Client: The target is a bacterial DNA alkylation repair protein, with this sequence: MTSPNDVSLVPRIEAELRRRGDPKRAEGAKRYLKSELTFVGADTRTVREAARGVIRELAPLNRAGLLALVDDLWPRGIFELRALAVELLKARCAVLLARDHRLIERLIRDSQTWAFVDFLAIQVAGPLVVRFPDLGTVLDRWAADSDFWVRRAAMLALLLPLRRGAGDFGRFSRYADGMLEEREFFIRKAIGWVLREVAKKRPKLVDAWLAPRIRRASGVTVREAVRYLPPKRREALLAARAGATGSPRRPSHVISRMTPVGS

The starting nanobody, numbered sequentially along its chain, is: QVQLVESGGGLVQAGGSLRLSCAASGFTFDYNNMAWYRQAPGKEREWVAAIDFFLGSTRYADSVKGRFTISRDNAKNTVYLQMNSLKPEDTAVYYCNVESMEGFYDYYEYWGQGTQVTVSA

Computed backbone of the complex, before any changes:
Amino acid sequence: MTSPNDVSLVPRIEAELRRRGDPKRAEGAKRYLKSELTFVGADTRTVREAARGVIRELAPLNRAGLLALVDDLWPRGIFELRALAVELLKARCAVLLARDHRLIERLIRDSQTWAFVDFLAIQVAGPLVVRFPDLGTVLDRWAADSDFWVRRAAMLALLLPLRRGAGDFGRFSRYADGMLEEREFFIRKAIGWVLREVAKKRPKLVDAWLAPRIRRASGVTVREAVRYLPPKRREALLAARAGATGSPRRPSHVISRMTPVGS
Amino acid sequence: QVQLVESGGGLVQAGGSLRLSCAASGFTFDYNNMAWYRQAPGKEREWVAAIDFFLGSTRYADSVKGRFTISRDNAKNTVYLQMNSLKPEDTAVYYCNVESMEGFYDYYEYWGQGTQVTVSA
Repeated sequence: MTSPNDVSLVPRIEAELRRRGDPKRAEGAKRYLKSELTFVGADTRTVREAARGVIRELAPLNRAGLLALVDDLWPRGIFELRALAVELLKARCAVLLARDHRLIERLIRDSQTWAFVDFLAIQVAGPLVVRFPDLGTVLDRWAADSDFWVRRAAMLALLLPLRRGAGDFGRFSRYADGMLEEREFFIRKAIGWVLREVAKKRPKLVDAWLAPRIRRASGVTVREAVRYLPPKRREALLAARAGATGSPRRPSHVISRMTPVGS
Repeated sequence: QVQLVESGGGLVQAGGSLRLSCAASGFTFDYNNMAWYRQAPGKEREWVAAIDFFLGSTRYADSVKGRFTISRDNAKNTVYLQMNSLKPEDTAVYYCNVESMEGFYDYYEYWGQGTQVTVSA
């Protein structure tokens, strides 16, 4: 809570973001993200400068201060203030406690866009789980959630250690295998994304995981997963998938039963 | 270091066809919306067609519906515009446009250099 003699910190930040915002950027980003939030058009550099300024002005930003700021920023429904909130959570992740997975989950469910789901999962939840391994049970619950954004977050929370050649591939494997046949684009893409990152250091692990699953995996997932495999293995897996989903044939007619999504 | 290179333009008689290509480098198409715009001499740039990365849905300006088809090939990082039943009023420089999100929330818009399409009467 700011003193009555000061312009509140958050309104000052909002005013600065609006001043530096580009209306064309705001329109483009809103269209791209398909978001109901208000966009003021500030770029990432501007948001990160604001985050550094907040941390300096309120140094040291302890857990209570951080959570109060996030609680002030998030409900305002402004994309760049939410971006500031997640940047602050990332920058001060070390002050969070295990129970703060509840806040992270709430923000993920309220994100309304993959931008914040992914940021919160990778940059906040992931480091929290590394610090508090018992939170693996929370990820297990997320992986079974009815909300596919929460299921996506469970997989992405494992990403950074896996990308470095470490981490809990067994847990990722259970989540990904359980979701492998989902039609949801963002689930298919998340599986492929994590596998692609694992393959950068451990291509044989990804090959061994994907090969027996090639008939079940979507094209989106396979194309991402094979990107960093040796060329011969990439080609073999792509050919095996094409054969498993039916022999490649020239289209002789178009039969579409797909209902437009979002209509 | 995102680069967009259009090709496939040229001179064609009315009623003919052309296929434009836009090859992209420096990113993958998986999170990119793509569009074609055109600009005739002395006119403002106008939107022609778009393909949404999210659902793969396509949209067209009324002036080209039924004649033009946008598509993409993610394996080749390429977007196409098949232009059929061309008319002299389709004469323009055609530009590829890509919308990208870098990192988690940093929006960028990229434009190609353009390729000339000339439709003779």

Consultant: Every structure and outcome here is a computed prediction, with no laboratory measurement behind it.

Client: What happens with tyrosine in place of Phe53 and methionine in place of Phe54, in the nanobody's CDR2?

Consultant: Predicted affinity falls sharply, and the starting design remains the running best. Phe53 normally rests against the target's Tyr32, Trp114 and Phe185, and Phe54 against its Lys34 and Phe186. The variant has no reliable pose, so disruption of that aromatic cluster is only an inference.

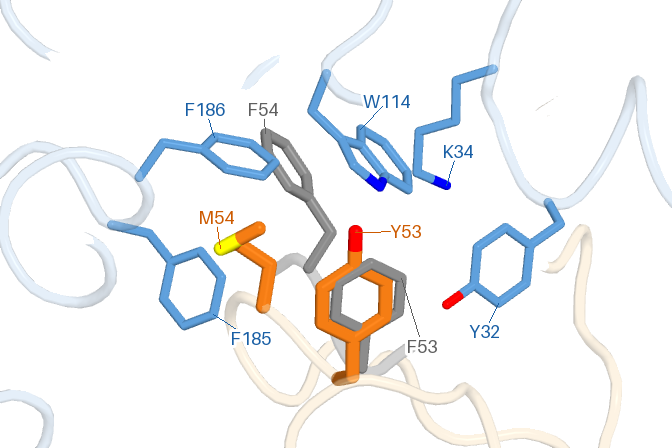
Tyr53 and Met54 are overlaid on the earlier pose near target Tyr32, Lys34, Trp114, Phe185 and Phe186, with old side chains gray, new ones orange and target residues blue. These views use one predicted model apiece and draw its polar contacts as dashes; the text follows the consensus of the predictions, so the two can differ.

Client: And aspartate in place of both Phe54 and Leu55?

Consultant: Predicted affinity rises, making this the running best. Where Phe54 only packed, Asp54 forms a salt bridge with target Lys34, and it also lies against target Phe185. The nanobody's Tyr31 gains contact with target Trp114. Position 55 has no stable contact before or after, so the new charge pair is the likelier cause.

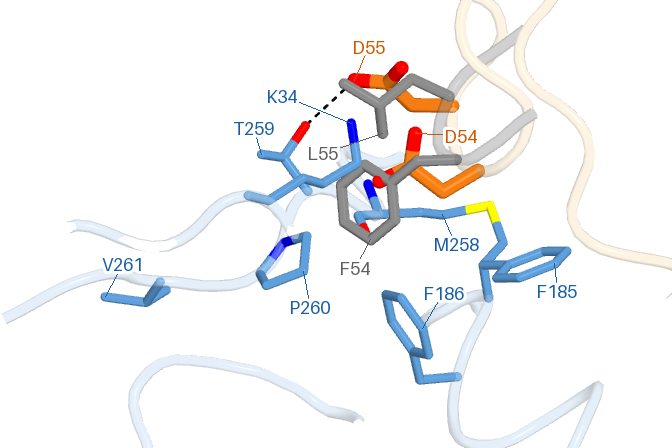
Aspartates replace Phe54 and Leu55, shown with target Lys34, Phe185 and Phe186.

Client: How about tyrosine in place of Asp30 in CDR1, glutamate in place of Asp52 in CDR2, and isoleucine in place of Ser100 in CDR3?

Consultant: The pose moves aside in no one mutation's name, as all three come together, and predicted affinity falls, so none is kept. Asp30 pairs with target Lys189 and Arg227, whereas Tyr30 finds no lasting partner. The nanobody's Tyr31 also loses its hydrogen bond to target Arg152. Glu52 keeps the bridge to target Lys34, and position 100 still only grazes target Tyr32, which makes the missing charge at 30 the main suspect.

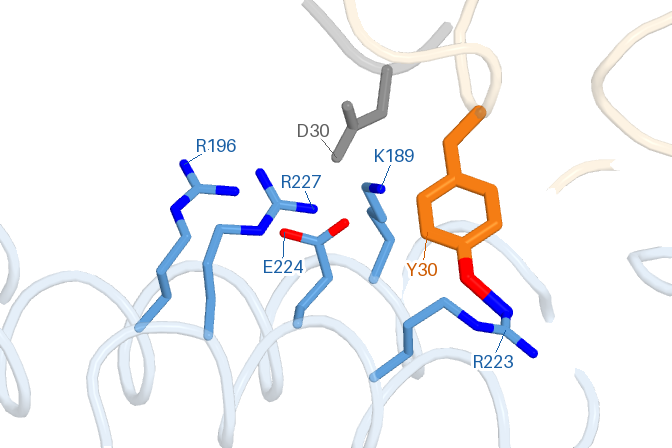
Tyrosine replaces Asp30, shown with target Lys189, Arg196, Arg223, Glu224 and Arg227.

Client: What about leucine in place of Asp55, with glutamine in place of Glu109 in CDR3?

Consultant: Predicted affinity holds about level, and the running best stands. Neither side chain at 55 engages the target steadily, and either one at 109 just brushes target Arg31. Since leucine returns at no apparent cost, Asp54 probably accounts for the earlier gain.

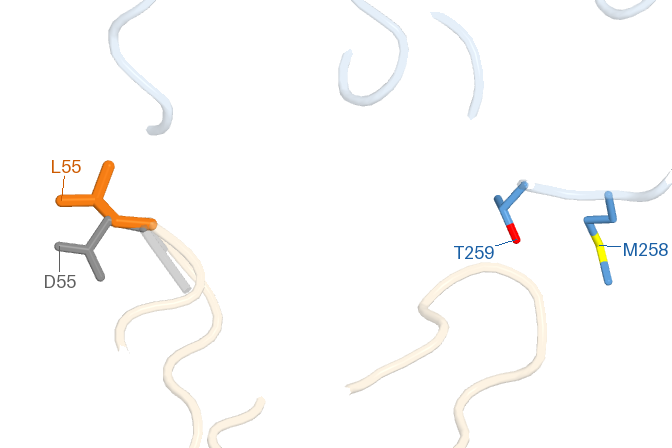
Leucine replaces Asp55, shown with target Met258 and Thr259.

Client: Suppose we have leucine in place of Asp54 and arginine in place of Tyr107 in CDR3?

Consultant: There is a steep fall in predicted affinity, and both are dropped. Leucine cannot form the bridge to target Lys34. Tyr107 lies along a target helix at Gly28, Ala29 and Tyr32, with a backbone hydrogen bond to Arg25. Arginine there might be repelled by the target's Arg25 and Arg31, but no dependable pose emerges to check this.

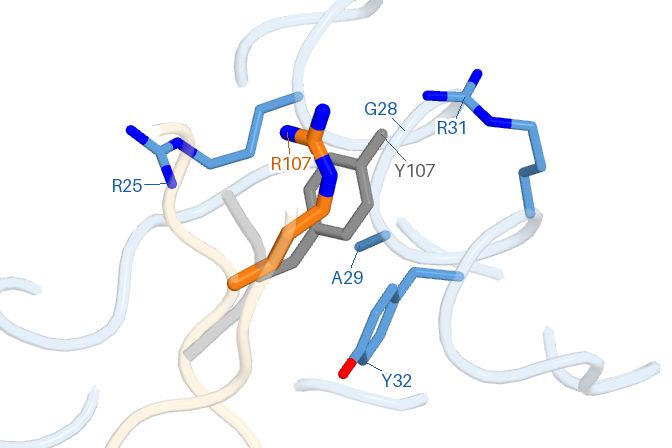
Arginine replaces Tyr107, shown with target Arg25, Gly28, Ala29, Arg31 and Tyr32.

Client: What comes of glycine in place of Asp30, threonine in place of Asp52 and aspartate in place of Phe53?

Consultant: Predicted affinity falls a long way, so the running best is unchanged. The mutations remove the acids that pair with target Lys189, Arg227 and Lys34, and put a charge where a ring sat among the target's aromatics. Any of these could matter, and the complex is too uncertain to separate them.

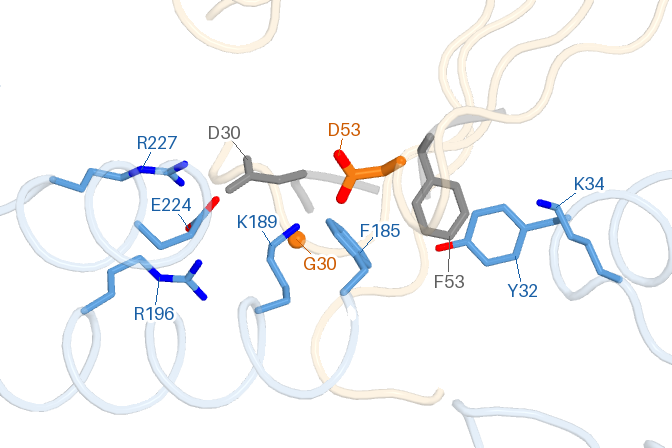
Aspartate replaces Phe53 and glycine replaces Asp30, shown with target Tyr32, Lys34, Phe185, Lys189 and Arg227.

Client: Within CDR3, how do alanine in place of Ser100, lysine in place of Tyr108 and glutamine in place of Glu109 fare?

Consultant: They bring a rise in predicted affinity, and all three join the running best. The contacts don't explain it. Positions 100 and 109 still only skim target Tyr32 and Arg31, respectively, and 108 has no steady partner either way. An effect on the loop's shape is possible, but no single mutation can be credited.

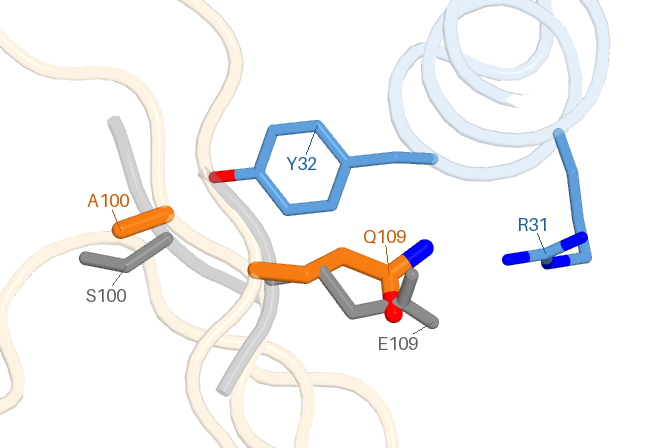
Alanine replaces Ser100 and glutamine replaces Glu109, shown with target Arg31 and Tyr32.

Client: And tryptophan in place of Glu99 with tyrosine in place of Asp106, in the same loop?

Consultant: Predicted affinity falls, and the pair is set aside. Glu99 bridges to target Arg31, while Asp106 bridges to target Arg25 and hydrogen-bonds to Thr44. The rings offer only packing: Trp99 against target Gly28, Ala29 and Tyr32, and Tyr106 against target Thr44 and Arg48. The nanobody shifts, gaining some contacts but losing Tyr107's backbone bond to target Arg25. Extra bulk seems a poor exchange for charge pairing here.

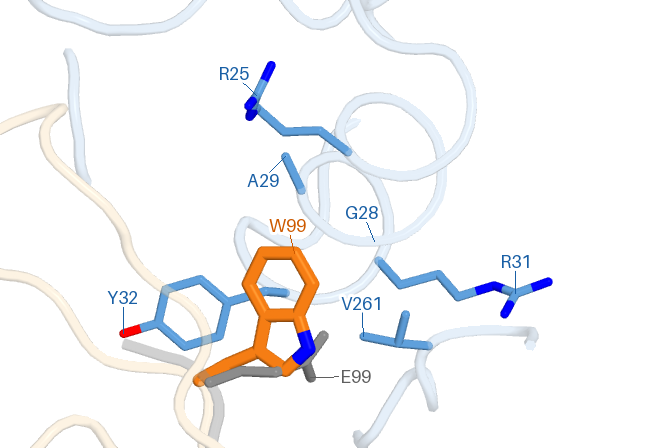
Tryptophan replaces Glu99, shown with target Arg25, Gly28, Ala29, Arg31 and Tyr32.

Client: What about serine in place of Thr28 in CDR1 and leucine in place of Phe53?

Consultant: With these, predicted affinity falls, so neither carries forward. Phe53 nestles among target Tyr32, Trp114, Phe185 and Phe186, but Leu53 scarcely reaches Phe185. The pose changes, breaking the bridges from Asp30 to target Lys189 and from Asp54 to target Lys34. Position 28 loses only a faint touch on target Arg227, so the missing ring probably matters more.

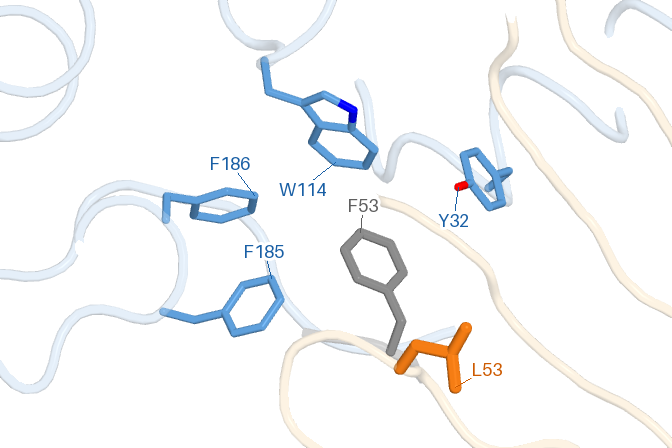
Leucine replaces Phe53, shown with target Tyr32, Trp114, Phe185 and Phe186.

Client: How about isoleucine in place of Phe53, plus phenylalanine in place of Ala100 and valine in place of Tyr105 in CDR3?

Consultant: The fall in predicted affinity is large, and the running best stays. Ile53 has no stable contact, and Phe100 still only grazes target Tyr32. Tyr105 fills a pocket lined by target Thr44, Val47, Phe79, Ala83, Glu87 and Phe119, hydrogen-bonding to Glu87, while valine meets only target Phe116 and Phe119. The salt bridges from Asp30 to target Lys189 and Asp54 to target Lys34 vanish, and the nanobody's framework picks up contacts. The smaller side chains apparently cannot anchor the loops.

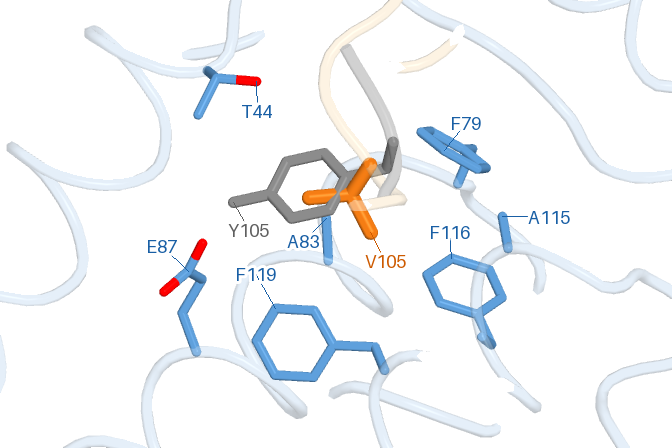
Valine replaces Tyr105, shown with target Thr44, Phe79, Ala83, Glu87, Phe116 and Phe119.

Client: And leucine in place of Phe53, isoleucine in place of Asp54 and valine in place of Tyr105?

Consultant: Predicted affinity falls steeply, and these too are discarded. No trustworthy pose results. The two buried rings and Asp54's bridge to target Lys34 go at once, which suggests that hydrophobicity alone cannot replace their shape and charge.

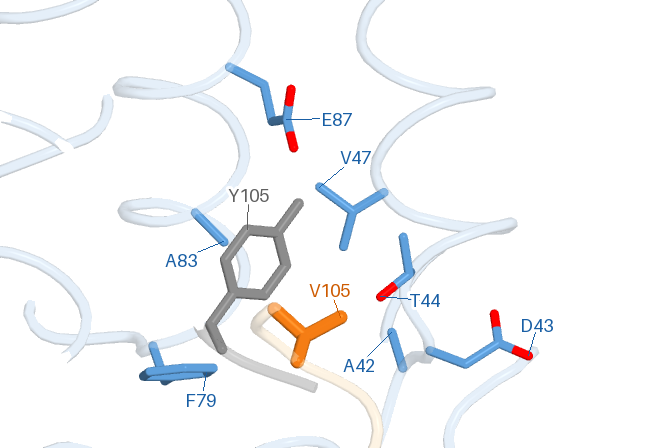
Valine replaces Tyr105, shown with target Thr44, Val47, Phe79, Ala83 and Glu87.

Client: In CDR1, what follows from tyrosine in place of Phe27 and proline in place of Asn32?

Consultant: Predicted affinity rises, and this becomes the running best. Neither new residue contacts the target steadily, and Asn32 had only brushed target Tyr32. Nearby, though, Asp30 gains a backbone hydrogen bond to target Lys189. Proline restricts the backbone and may settle the loop favorably, although Tyr27 could also contribute.

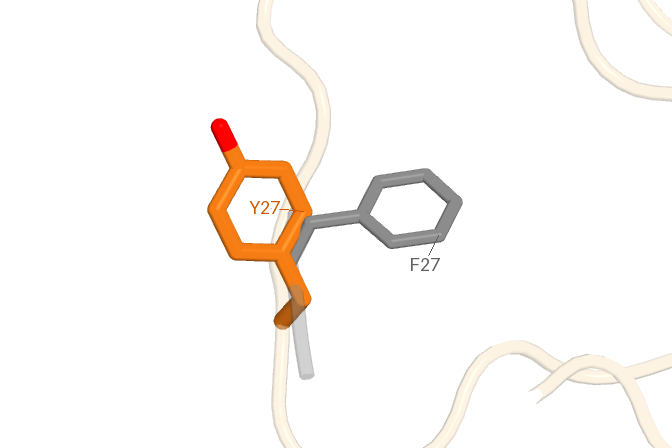
Tyrosine replaces Phe27, with no target residue close enough to be drawn.

Client: What about histidine in place of Asp106 and leucine in place of Tyr107?

Consultant: A fall in predicted affinity leaves the running best as it is. His106 keeps the hydrogen bond to target Thr44 but not the bridge to Arg25. Leu107 still meets target Ala29 and Tyr32, yet loses Gly28 and the backbone bond to Arg25. Letting go of that arginine at both positions is a plausible cause.

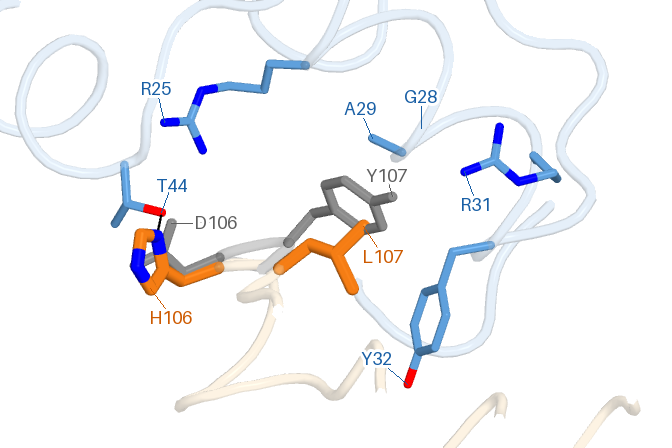
Histidine replaces Asp106 and leucine replaces Tyr107, shown with target Arg25, Gly28, Ala29, Tyr32 and Thr44.

Client: Suppose we have asparagine in place of Asp54 and phenylalanine in place of Met101 in CDR3?

Consultant: Predicted affinity falls, so neither is adopted. Asn54 still rests on target Phe185 but has no charge to pair with Lys34. Phe101 keeps methionine's contacts with target Tyr32 and Leu33 and adds Ala29 and Trp114. However, Phe53 loses target Trp114 and Asp30 loses its bridge to target Lys189, so the larger side chain may be displacing other anchors.

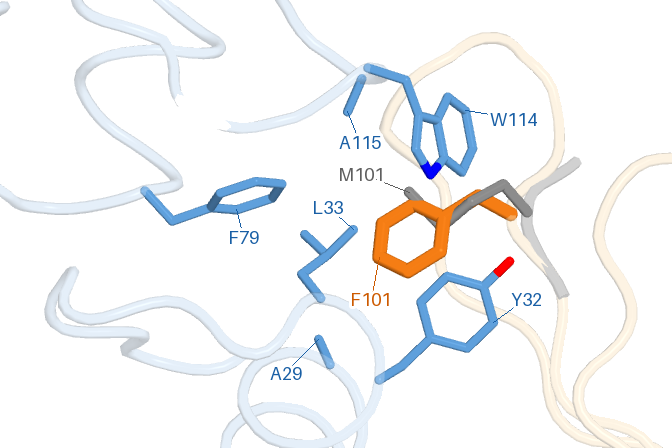
Phenylalanine replaces Met101, shown with target Ala29, Tyr32, Leu33 and Trp114.

Client: And isoleucine in place of Asp30, with valine in place of Phe104 and phenylalanine in place of Tyr105 in CDR3?

Consultant: Here predicted affinity falls, and the mutations are left out. Ile30 gives up the bridges to target Lys189 and Arg196. Phe104 spans target Asp118, Phe119, Ile122 and Gln123, of which valine retains only Phe119. In a shifted pose, Phe105 still packs against target Phe79, Ala83 and Phe119, but lacks the hydroxyl to bond with Glu87. Each loss could play a part.

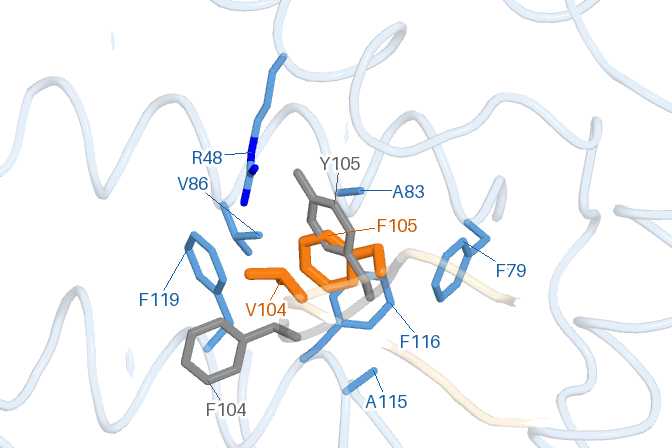
Phenylalanine replaces Tyr105 and valine replaces Phe104, shown with target Phe79, Ala83, Val86, Phe116 and Phe119.

Client: Which design is best overall?

Consultant: The one carrying Tyr27, Pro32, Asp54, Asp55, Ala100, Lys108 and Gln109. Its predicted affinity is far above the starting design's, and its interface is modelled with confidence: QVQLVESGGGLVQAGGSLRLSCAASGYTFDYPNMAWYRQAPGKEREWVAAIDFDDGSTRYADSVKGRFTISRDNAKNTVYLQMNSLKPEDTAVYYCNVEAMEGFYDYKQYWGQGTQVTVSA

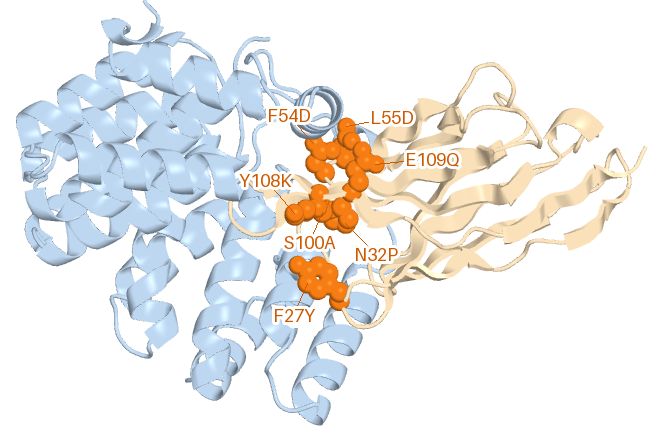
The whole final complex has the target in pale blue, the nanobody in pale orange and side chains that differ from the start as orange spheres.

Client: So what does this target want from a binder?

Consultant: The predictions favor aromatic anchors flanked by acids. Phe53 and Tyr31 sit against the target's cluster of Trp114, Phe185 and Phe186. Phe104 covers target Phe119 and Ile122, Tyr105 fills the pocket ending at target Glu87, and Tyr107 and Met101 lie beside target Tyr32. Around them, Asp30 pairs with target Lys189 and Arg196, Asp52 and Asp54 with target Lys34, Glu99 with target Arg31, and Asp106 with target Arg25.

The predictions disfavor swapping the rings for aliphatic or charged side chains, or trading the acids for neutral bulk. Positions with little direct contact, such as 27, 32, 55, 100, 108 and 109, appear to leave the most room for tuning. Since every trial combines mutations, these preferences for individual positions remain inferences.